Recognition of Ecotin by a Helical Minibinder

How can a bundle of helices grip a surface made largely of loops? This site on ecotin from Commensalibacter offers aromatic and aliphatic side chains interspersed with backbone polar groups and a few charges. A binder must cover the nonpolar surface while leaving the polar groups partnered or open to water.

The target sequence is: MIFFKKSTVYKNCLLLLTCLSFTLYSHTGQAAEKKDPMAIWPKPEKGYKQVVIQLPMLQNEELYRVELIPEKTIKTDCNRVMISGEMDTKPLTGWGYEYYVLSKINEPASTRMACIPQKIENKAIAIQTNLPFIDYNSKLPLVIYIPKNIHLSYRVWSAGLLHNAEENKNK

The starting binder, of 78 residues, is: SIELYMNLIEYRLKKLGTYSKKDEELHEKLEKAYRDFLENGTKETEKELRRVLKEMRKHSKLYDELTKIVEEVIKIQN

A model of the two together, with the target as the first chain:
């Protein structure tokens, strides 16, 4: 028991010193590199969250587009539900690069069938927005602000093969 | 790192149709000078880094914010 207590204290002191040294070393190293480049994007407003998409590098990125798909989970029955909204495009001040804000979510619209039996389920409903597809760029983060209760998905679209168009010589 | 800020400037210059071979050269020079200064923060590496920053500001006002950011890094390292 006495040897265990002495040995345990010595080991704990050594571990504490090594942990303290590692913590201080990591902190000073991080302080030297601490300018967060993402700080040029605004903080999300109350009730909003910032979503950042880092796209992987691809060959010929000009052939790709990104579709943003915000989703709201609501309780549904057998009726189909549709949700529309507005996605704003905002300039990043001083840089001219765009970020996006889901600024409006309209009331859900649904069909009006009698559901027998009545079953209520939680379902993720895509919000239809006015936003066009976004150019693919792996060098810059894609930054989107959405309400905290909204989930963001995205889809990558790719161009098919280039084809020659033929003149209609029959007039 | 400064890579994000250089990518933002490249994006904007390409959108304006003014991204040139000179801009490519300046970006390469800055990456090297910045790396050299961070690895070996001597008066010689600082002088070279500041020279590149001056060249960038002379070339285009679009580099003004990037050069300010790099100057703040120089102050922190000293």
């Amino acid at each position: 028991m006495i040897f265990f207590k002495k040995s345990t204290v010595y080991k704990n002191c050594l571990l504490l010193l090594t942990c303290l040294s590692f913590t201080l070393y990591s902190h000073t190293g991080q302080a030297a590199e601490k300018k967060d480049p993402m700080a040029i994007w605004p903080k999300p407003e109350k009730g909003y969250k910032q979503v950042v998409i880092q796209l992987p590098m691809l060959q010929n990125e000009e052939l790709y587009r990104v579709e943003l798909i915000p989703e709201k989970t609501i309780k549904t029955d057998c009726n189909r539900v549709m949700i529309s909204g507005e996605m704003d495009t905002k300039p990043l001040t001083g840089w001219g690069y765009e970020y996006y804000v889901l600024s409006k979510i309209n009331e859900p619209a649904s069909t009006r069938m009698a559901c027998i039996p009545q079953k209520i389920e939680n379902k993720a409903i895509a919000i239809q927005t006015n936003l066009p597809f976004i150019d693919y760029n792996s060098k810059l983060p894609l930054v989107i602000y959405i309400p905290k209760n909204i989930h963001l998905s995205y889809r990558v679209w790719s161009a098919g093969l280039l084809h020659n168009a033929e003149e209609n010589k029959n007039k | 790192s400064i890579e994000l800020y250089m990518n933002l400037i490249e994006y904007r210059l390409k959108k304006l149709g003014t991204y040139s071979k000179k801009d490519e050269e300046l970006h390469e020079k800055l990456e090297k000078a910045y790396r050299d200064f961070l690895e070996n923060g001597t008066k010689e590496t600082e002088k070279e880094l500041r020279r590149v920053l001056k060249e960038m500001r002379k070339h285009s006002k679009l580099y003004d914010e990037l050069t300010k950011i790099v100057e703040e890094v120089i102050k922190i390292q000293n």

The binder's first helix lies across target Pro37, Ile40, Trp41, Trp95, Tyr97 and Lys139 to Pro141, and its fourth helix also meets target Trp95. All structures and shifts in binding described here come from computation, not experiment. Each step alters the incumbent, the best binder so far.

1. Leu8→Tyr, Arg12→Glu and Ile69→Leu together greatly reduce predicted binding. In the incumbent, Leu8 rests against target Trp95, Tyr97 and Leu140, Arg12 hydrogen-bonds to the backbone of target Gly94, and Ile69 touches target Trp95. The variant has no reliable placement. Crowding by tyrosine or loss of the arginine donor may contribute, but their effects cannot be separated.

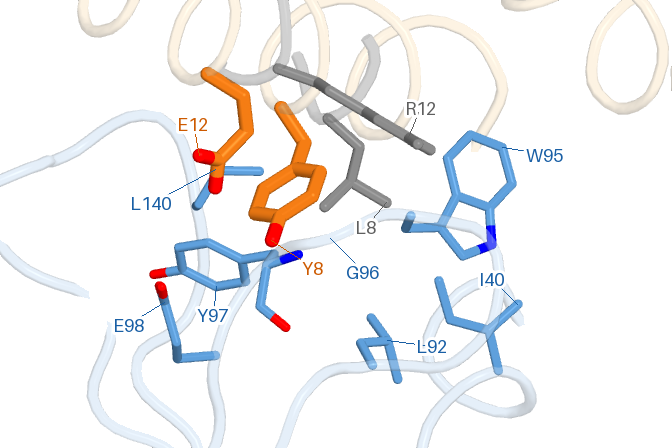
Leu8→Tyr and Arg12→Glu on the earlier pose, with old side chains gray, new ones orange, and target residues including Trp95, Tyr97 and Leu140 blue. Throughout, dashed lines are the polar contacts of just the one model drawn; only those that persist from model to model count as bonds in the text.

2. With Leu8→Met, Arg12→Lys and Ile76→Glu, predicted binding is reduced. The binder shifts, and Met8 keeps target Trp95 and Leu140 but exchanges Tyr97 for Ile40. Lys12 only grazes target Trp95 and Gly96, without arginine's hydrogen bond. Position 76 makes no lasting contact in either form, so the disturbed first helix is the likelier cause.

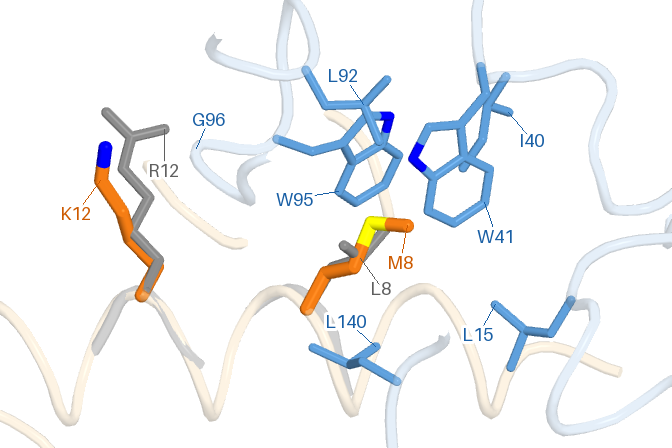
Leu8→Met and Arg12→Lys near target Ile40, Trp95 and Leu140, with the old binder overlaid on the new pose.

3. Leu4→Tyr, Asn7→Asp and Leu66→Ile sharply reduce predicted binding, and no dependable pose emerges. Leu4 normally fits against target Pro37, Trp41 and Pro141, while Asn7 hydrogen-bonds to the backbone of target Lys139. Tyrosine may be too large, and aspartate lacks the amide donor of asparagine. The binder's Leu66 only brushes target Trp95 at this stage.

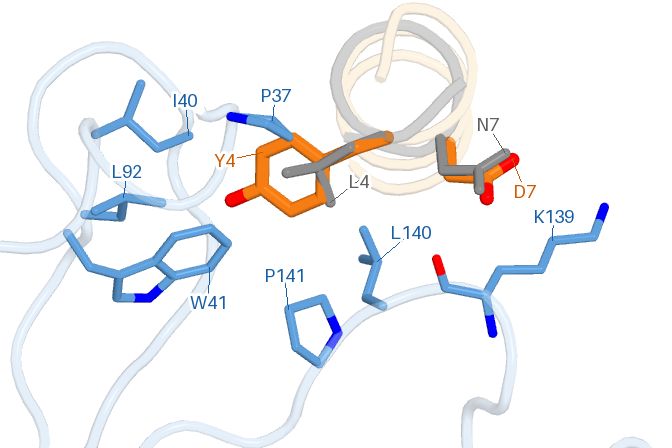
Leu4→Tyr and Asn7→Asp on the earlier pose, near target Pro37, Trp41, Lys139 and Pro141.

4. Ile69→Gly improves predicted binding and gives a new incumbent. Isoleucine presses on target Trp95, whereas glycine only skims target Thr93 to Trp95. The binder resettles: Arg12 and Leu66 now pack against the tryptophan, and Tyr5 leaves it and gains a hydrogen bond to the backbone of target Pro37. The salt bridge from Glu10 to target Lys139 and the hydrogen bond from Tyr11 to target Glu98 are lost. Glycine usually destabilizes a helix, but here the space it frees seems to allow a better overall fit.

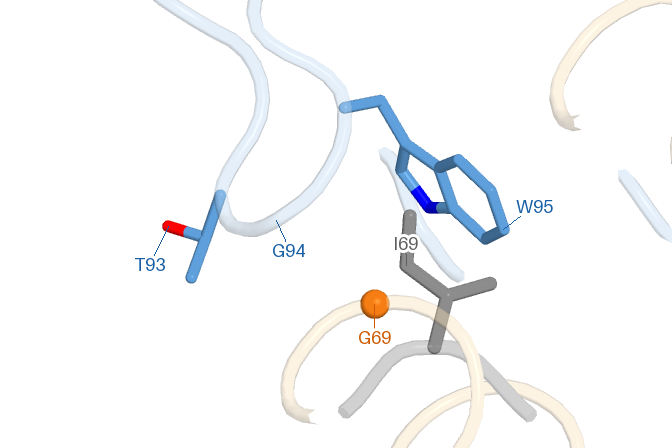
Ile69→Gly beside target Thr93, Gly94 and Trp95, with the old binder overlaid on the new pose.

5. Predicted binding is much reduced by Leu66→Met and Val70→Ile. Both original residues, on the fourth helix, lie against target Trp95, and neither replacement holds a contact. As the binder moves, Tyr5 loses target Pro37 and Ile76 loses target Ala39. Tyr5 returns to the tryptophan and the Glu10 salt bridge re-forms, without making up the loss. Shape appears to matter here, since both replacements remain nonpolar.

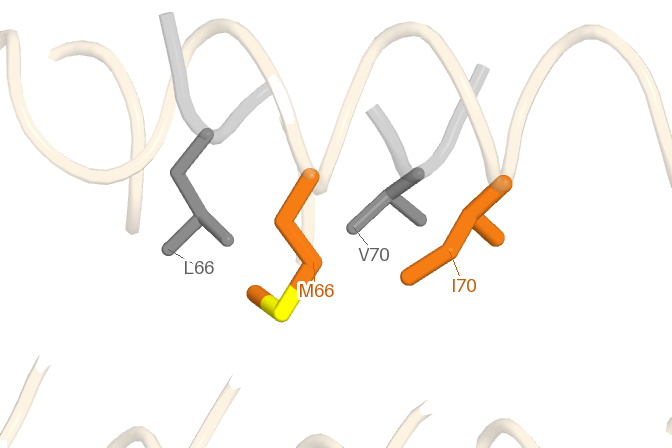
Leu66→Met and Val70→Ile, with the old binder overlaid on the new pose and no target residue near enough to draw.

6. Arg12→Lys alone greatly reduces predicted binding. Lysine still contacts target Trp95, and adds packing and a backbone hydrogen bond at target Gly94. The pose shifts, however, parting Tyr5 from target Pro37 and Leu66 from the tryptophan, while Tyr5 regains the tryptophan and Glu10 its salt bridge. These distant losses plausibly outweigh the gains.

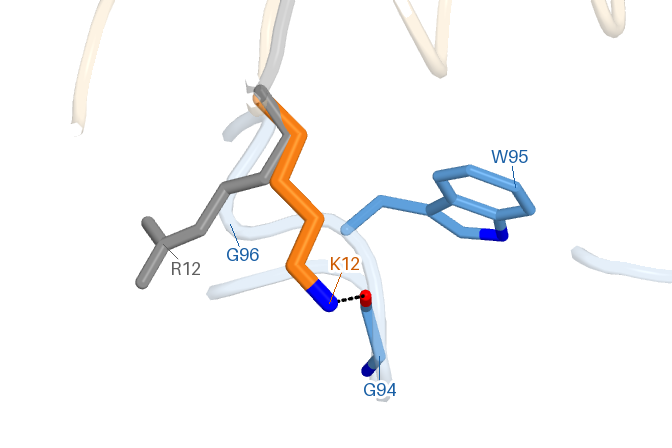
Arg12→Lys beside target Gly94, Trp95 and Gly96.

7. Tyr5→Phe with Val70→Ser leaves predicted binding far lower, with no trustworthy pose. Phenylalanine keeps the ring that covers target Pro37 and Ile40 but lacks the hydroxyl for bonding to the Pro37 backbone. Serine puts a small polar group where valine meets target Trp95. Either loss could be responsible.

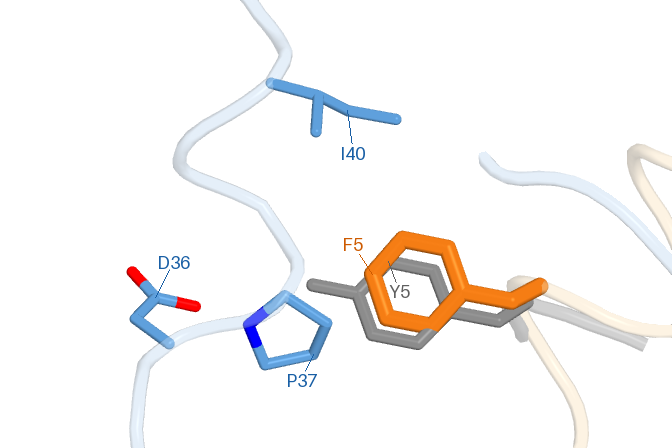
Tyr5→Phe near target Asp36, Pro37 and Ile40.

8. The binder changes Asn40→Gln, Glu65→Asp and Lys68→Gln reduce predicted binding. Positions 40, in a loop, and 68, on the fourth helix, have no stable target contact before or after. Either acid at position 65 just grazes target Gly94. The contacts do not explain the decline.

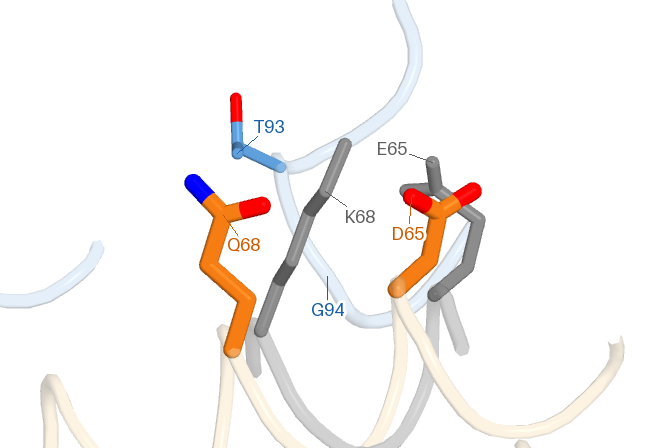
Glu65→Asp and Lys68→Gln near target Thr93 and Gly94.

9. Combining Arg12→Lys, Tyr34→Phe and Glu65→Asp improves predicted binding, and all three pass into the incumbent. Lys12 lies against target Trp95 as arginine does, position 34 on the second helix still lightly touches that ring, and position 65 still skims target Gly94. These similar contacts leave the gain unexplained. Lys12 accompanies losses in steps 2 and 6, and Asp65 in step 8, so context evidently matters. Phe34 may help by removing a hydroxyl near the tryptophan, but it is not tested alone.

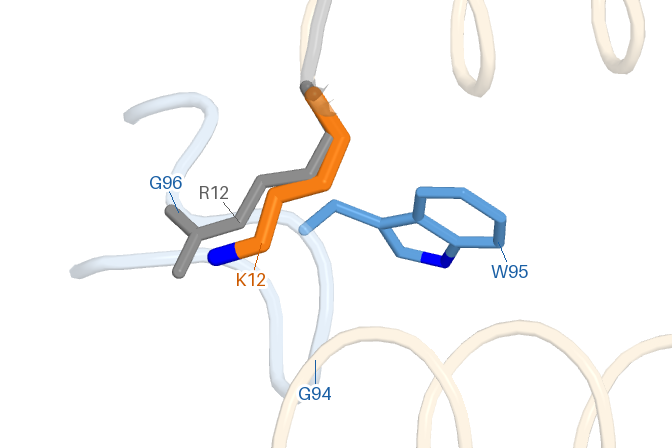
Arg12→Lys in this variant, beside target Gly94, Trp95 and Gly96.

10. Under Leu4→Ala, Asn7→Gln and Tyr11→Phe, predicted binding falls steeply and the pose becomes uncertain. Alanine offers little to fill the space by target Pro37, Trp41 and Pro141. Glutamine's extra carbon may misplace the amide that bonds to target Lys139, while phenylalanine removes the hydroxyl from the ring lying on target Tyr97 and Leu140. No single change can be blamed.

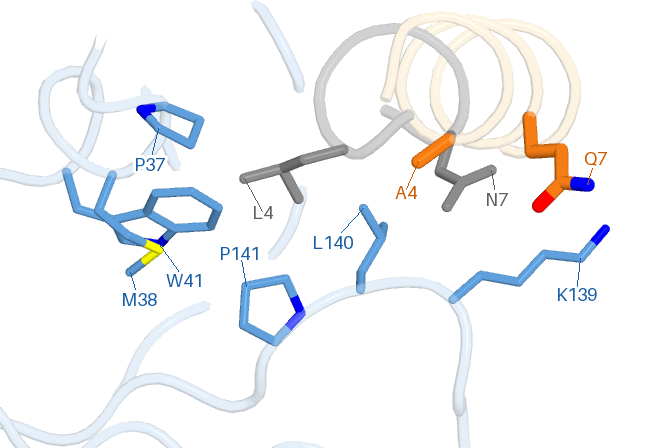
Leu4→Ala and Asn7→Gln on the earlier pose, near target Pro37, Trp41, Lys139 and Pro141.

11. Tyr5→Ala, Leu66→His and Ile76→Val strongly reduce predicted binding. No credible pose remains, but the old contacts suggest why. Alanine gives up both the ring and the hydrogen bond at target Pro37, histidine brings polarity to target Trp95, and valine has less reach toward target Ala39 and Ile40.

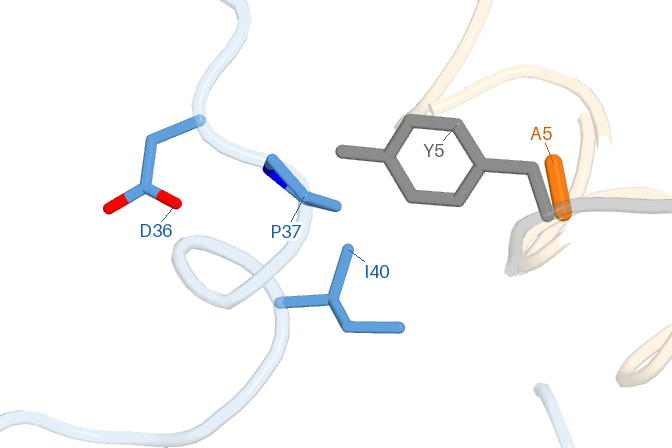
Tyr5→Ala near target Asp36, Pro37 and Ile40.

12. After Leu8→Met, Leu66→Tyr and Gln77→Asn, predicted binding is greatly reduced, and the binder cannot be reliably placed. Both leucines contact target Trp95 in the incumbent, so a flexible chain and a bulky ring may upset that packing from two helices at once. Shortening Gln77 may also cost its contact with target Lys35.

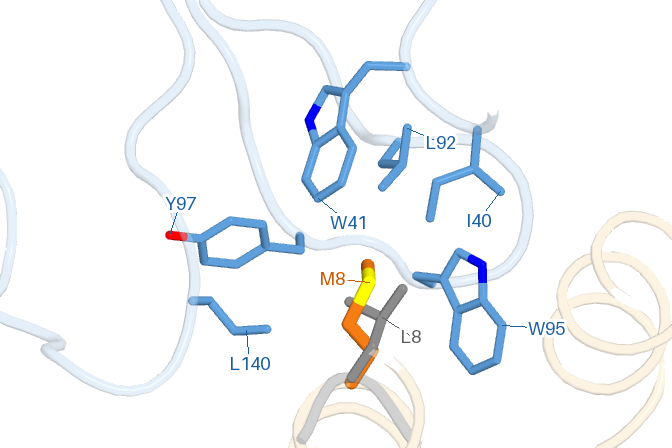
Leu8→Met on the earlier pose, among target Trp95, Tyr97 and Leu140.

13. Glu72→Lys leaves predicted binding essentially unchanged, and the incumbent stays. Glutamate hardly reaches target Ile40, whereas lysine packs against it and hydrogen-bonds to its backbone. The binder's Asp65 also settles onto target Gly94. The cost of ordering and desolvating a flexible lysine may cancel these additions.

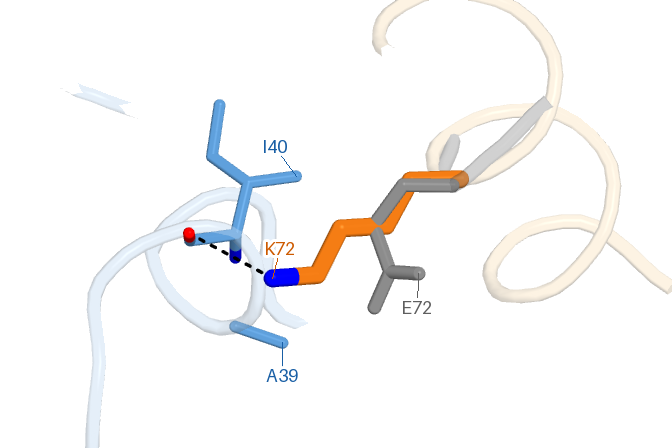
Glu72→Lys beside target Ala39 and Ile40.

14. The binder changes Ile9→Leu and Phe37→Tyr improve predicted binding, and both are kept. Leu9 contacts target Trp95 as isoleucine does, while position 37, on the second helix, stays clear of the target. The binder's Leu8 now reaches target Leu92, and Glu10 regains its salt bridge to target Lys139. Leucine's different branching and greater helix preference may seat the first helix better, although Tyr37 could act through the fold.

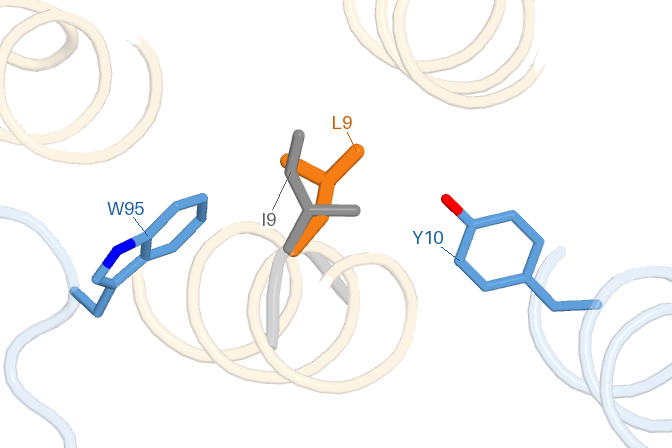
Ile9→Leu near target Tyr10 and Trp95, with the old binder overlaid on the new pose.

15. Leu8→Trp greatly reduces predicted binding and yields no convincing pose. Leucine nestles among target Leu92, Trp95, Tyr97 and Leu140, a space that an indole probably overfills. The losses in variants carrying Tyr8 or Met8 also fit a preference for leucine's shape, though only this step isolates the position.

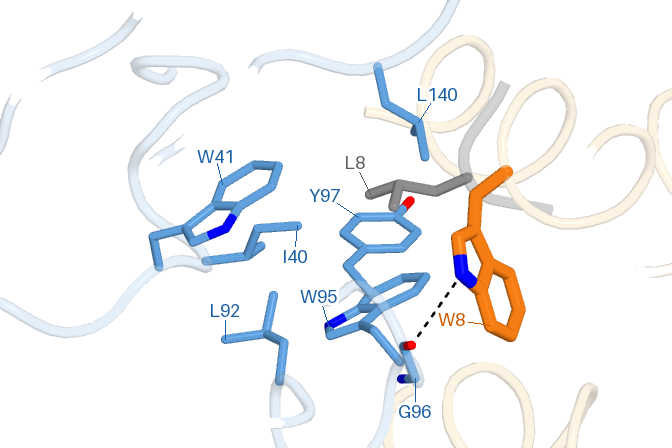
Leu8→Trp on the earlier pose, among target Leu92, Trp95, Tyr97 and Leu140.

The best design is the incumbent from step 14, with predicted binding greatly improved over the start and a confidently modelled interface. It carries Ile9→Leu, Arg12→Lys, Tyr34→Phe, Phe37→Tyr, Glu65→Asp and Ile69→Gly.

Its sequence is: SIELYMNLLEYKLKKLGTYSKKDEELHEKLEKAFRDYLENGTKETEKELRRVLKEMRKHSKLYDDLTKGVEEVIKIQN

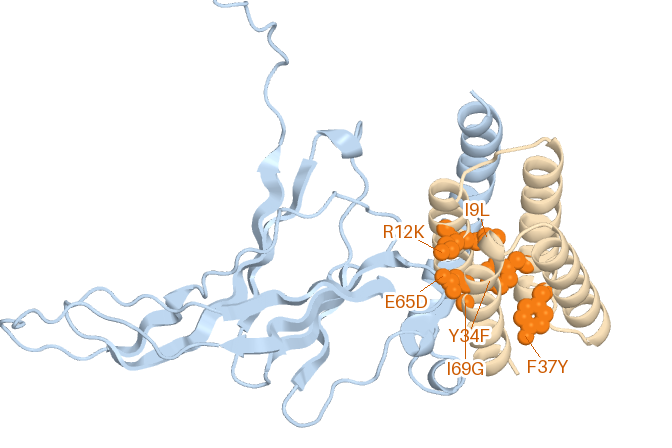
The final complex, with the target pale blue, the binder pale orange, and side chains that differ from the start as orange spheres.

The predictions favor a close, largely nonpolar enclosure of target Trp95, formed by binder Leu8, Leu9, Lys12, Phe34, Leu66 and Val70, with glycine leaving room at position 69. Along the first helix they favor a medium aliphatic side chain at position 4 for target Pro37, Trp41 and Pro141, and an aromatic one at position 11 for target Tyr97 and Leu140. Binder Tyr5 and Asn7 supply hydrogen bonds to the backbone of target Pro37 and Lys139, Glu10 pairs with the Lys139 charge, and Ile76 covers target Ala39 and Ile40. Many of these preferences rest on grouped changes and remain tentative. The predictions disfavor a bulky ring at position 8, reshaping positions 66 and 70, and lysine at position 12 without its accompanying changes. An added hydrogen bond is no assurance of stronger predicted binding, particularly when it comes at the expense of the packing around target Trp95 and Pro37.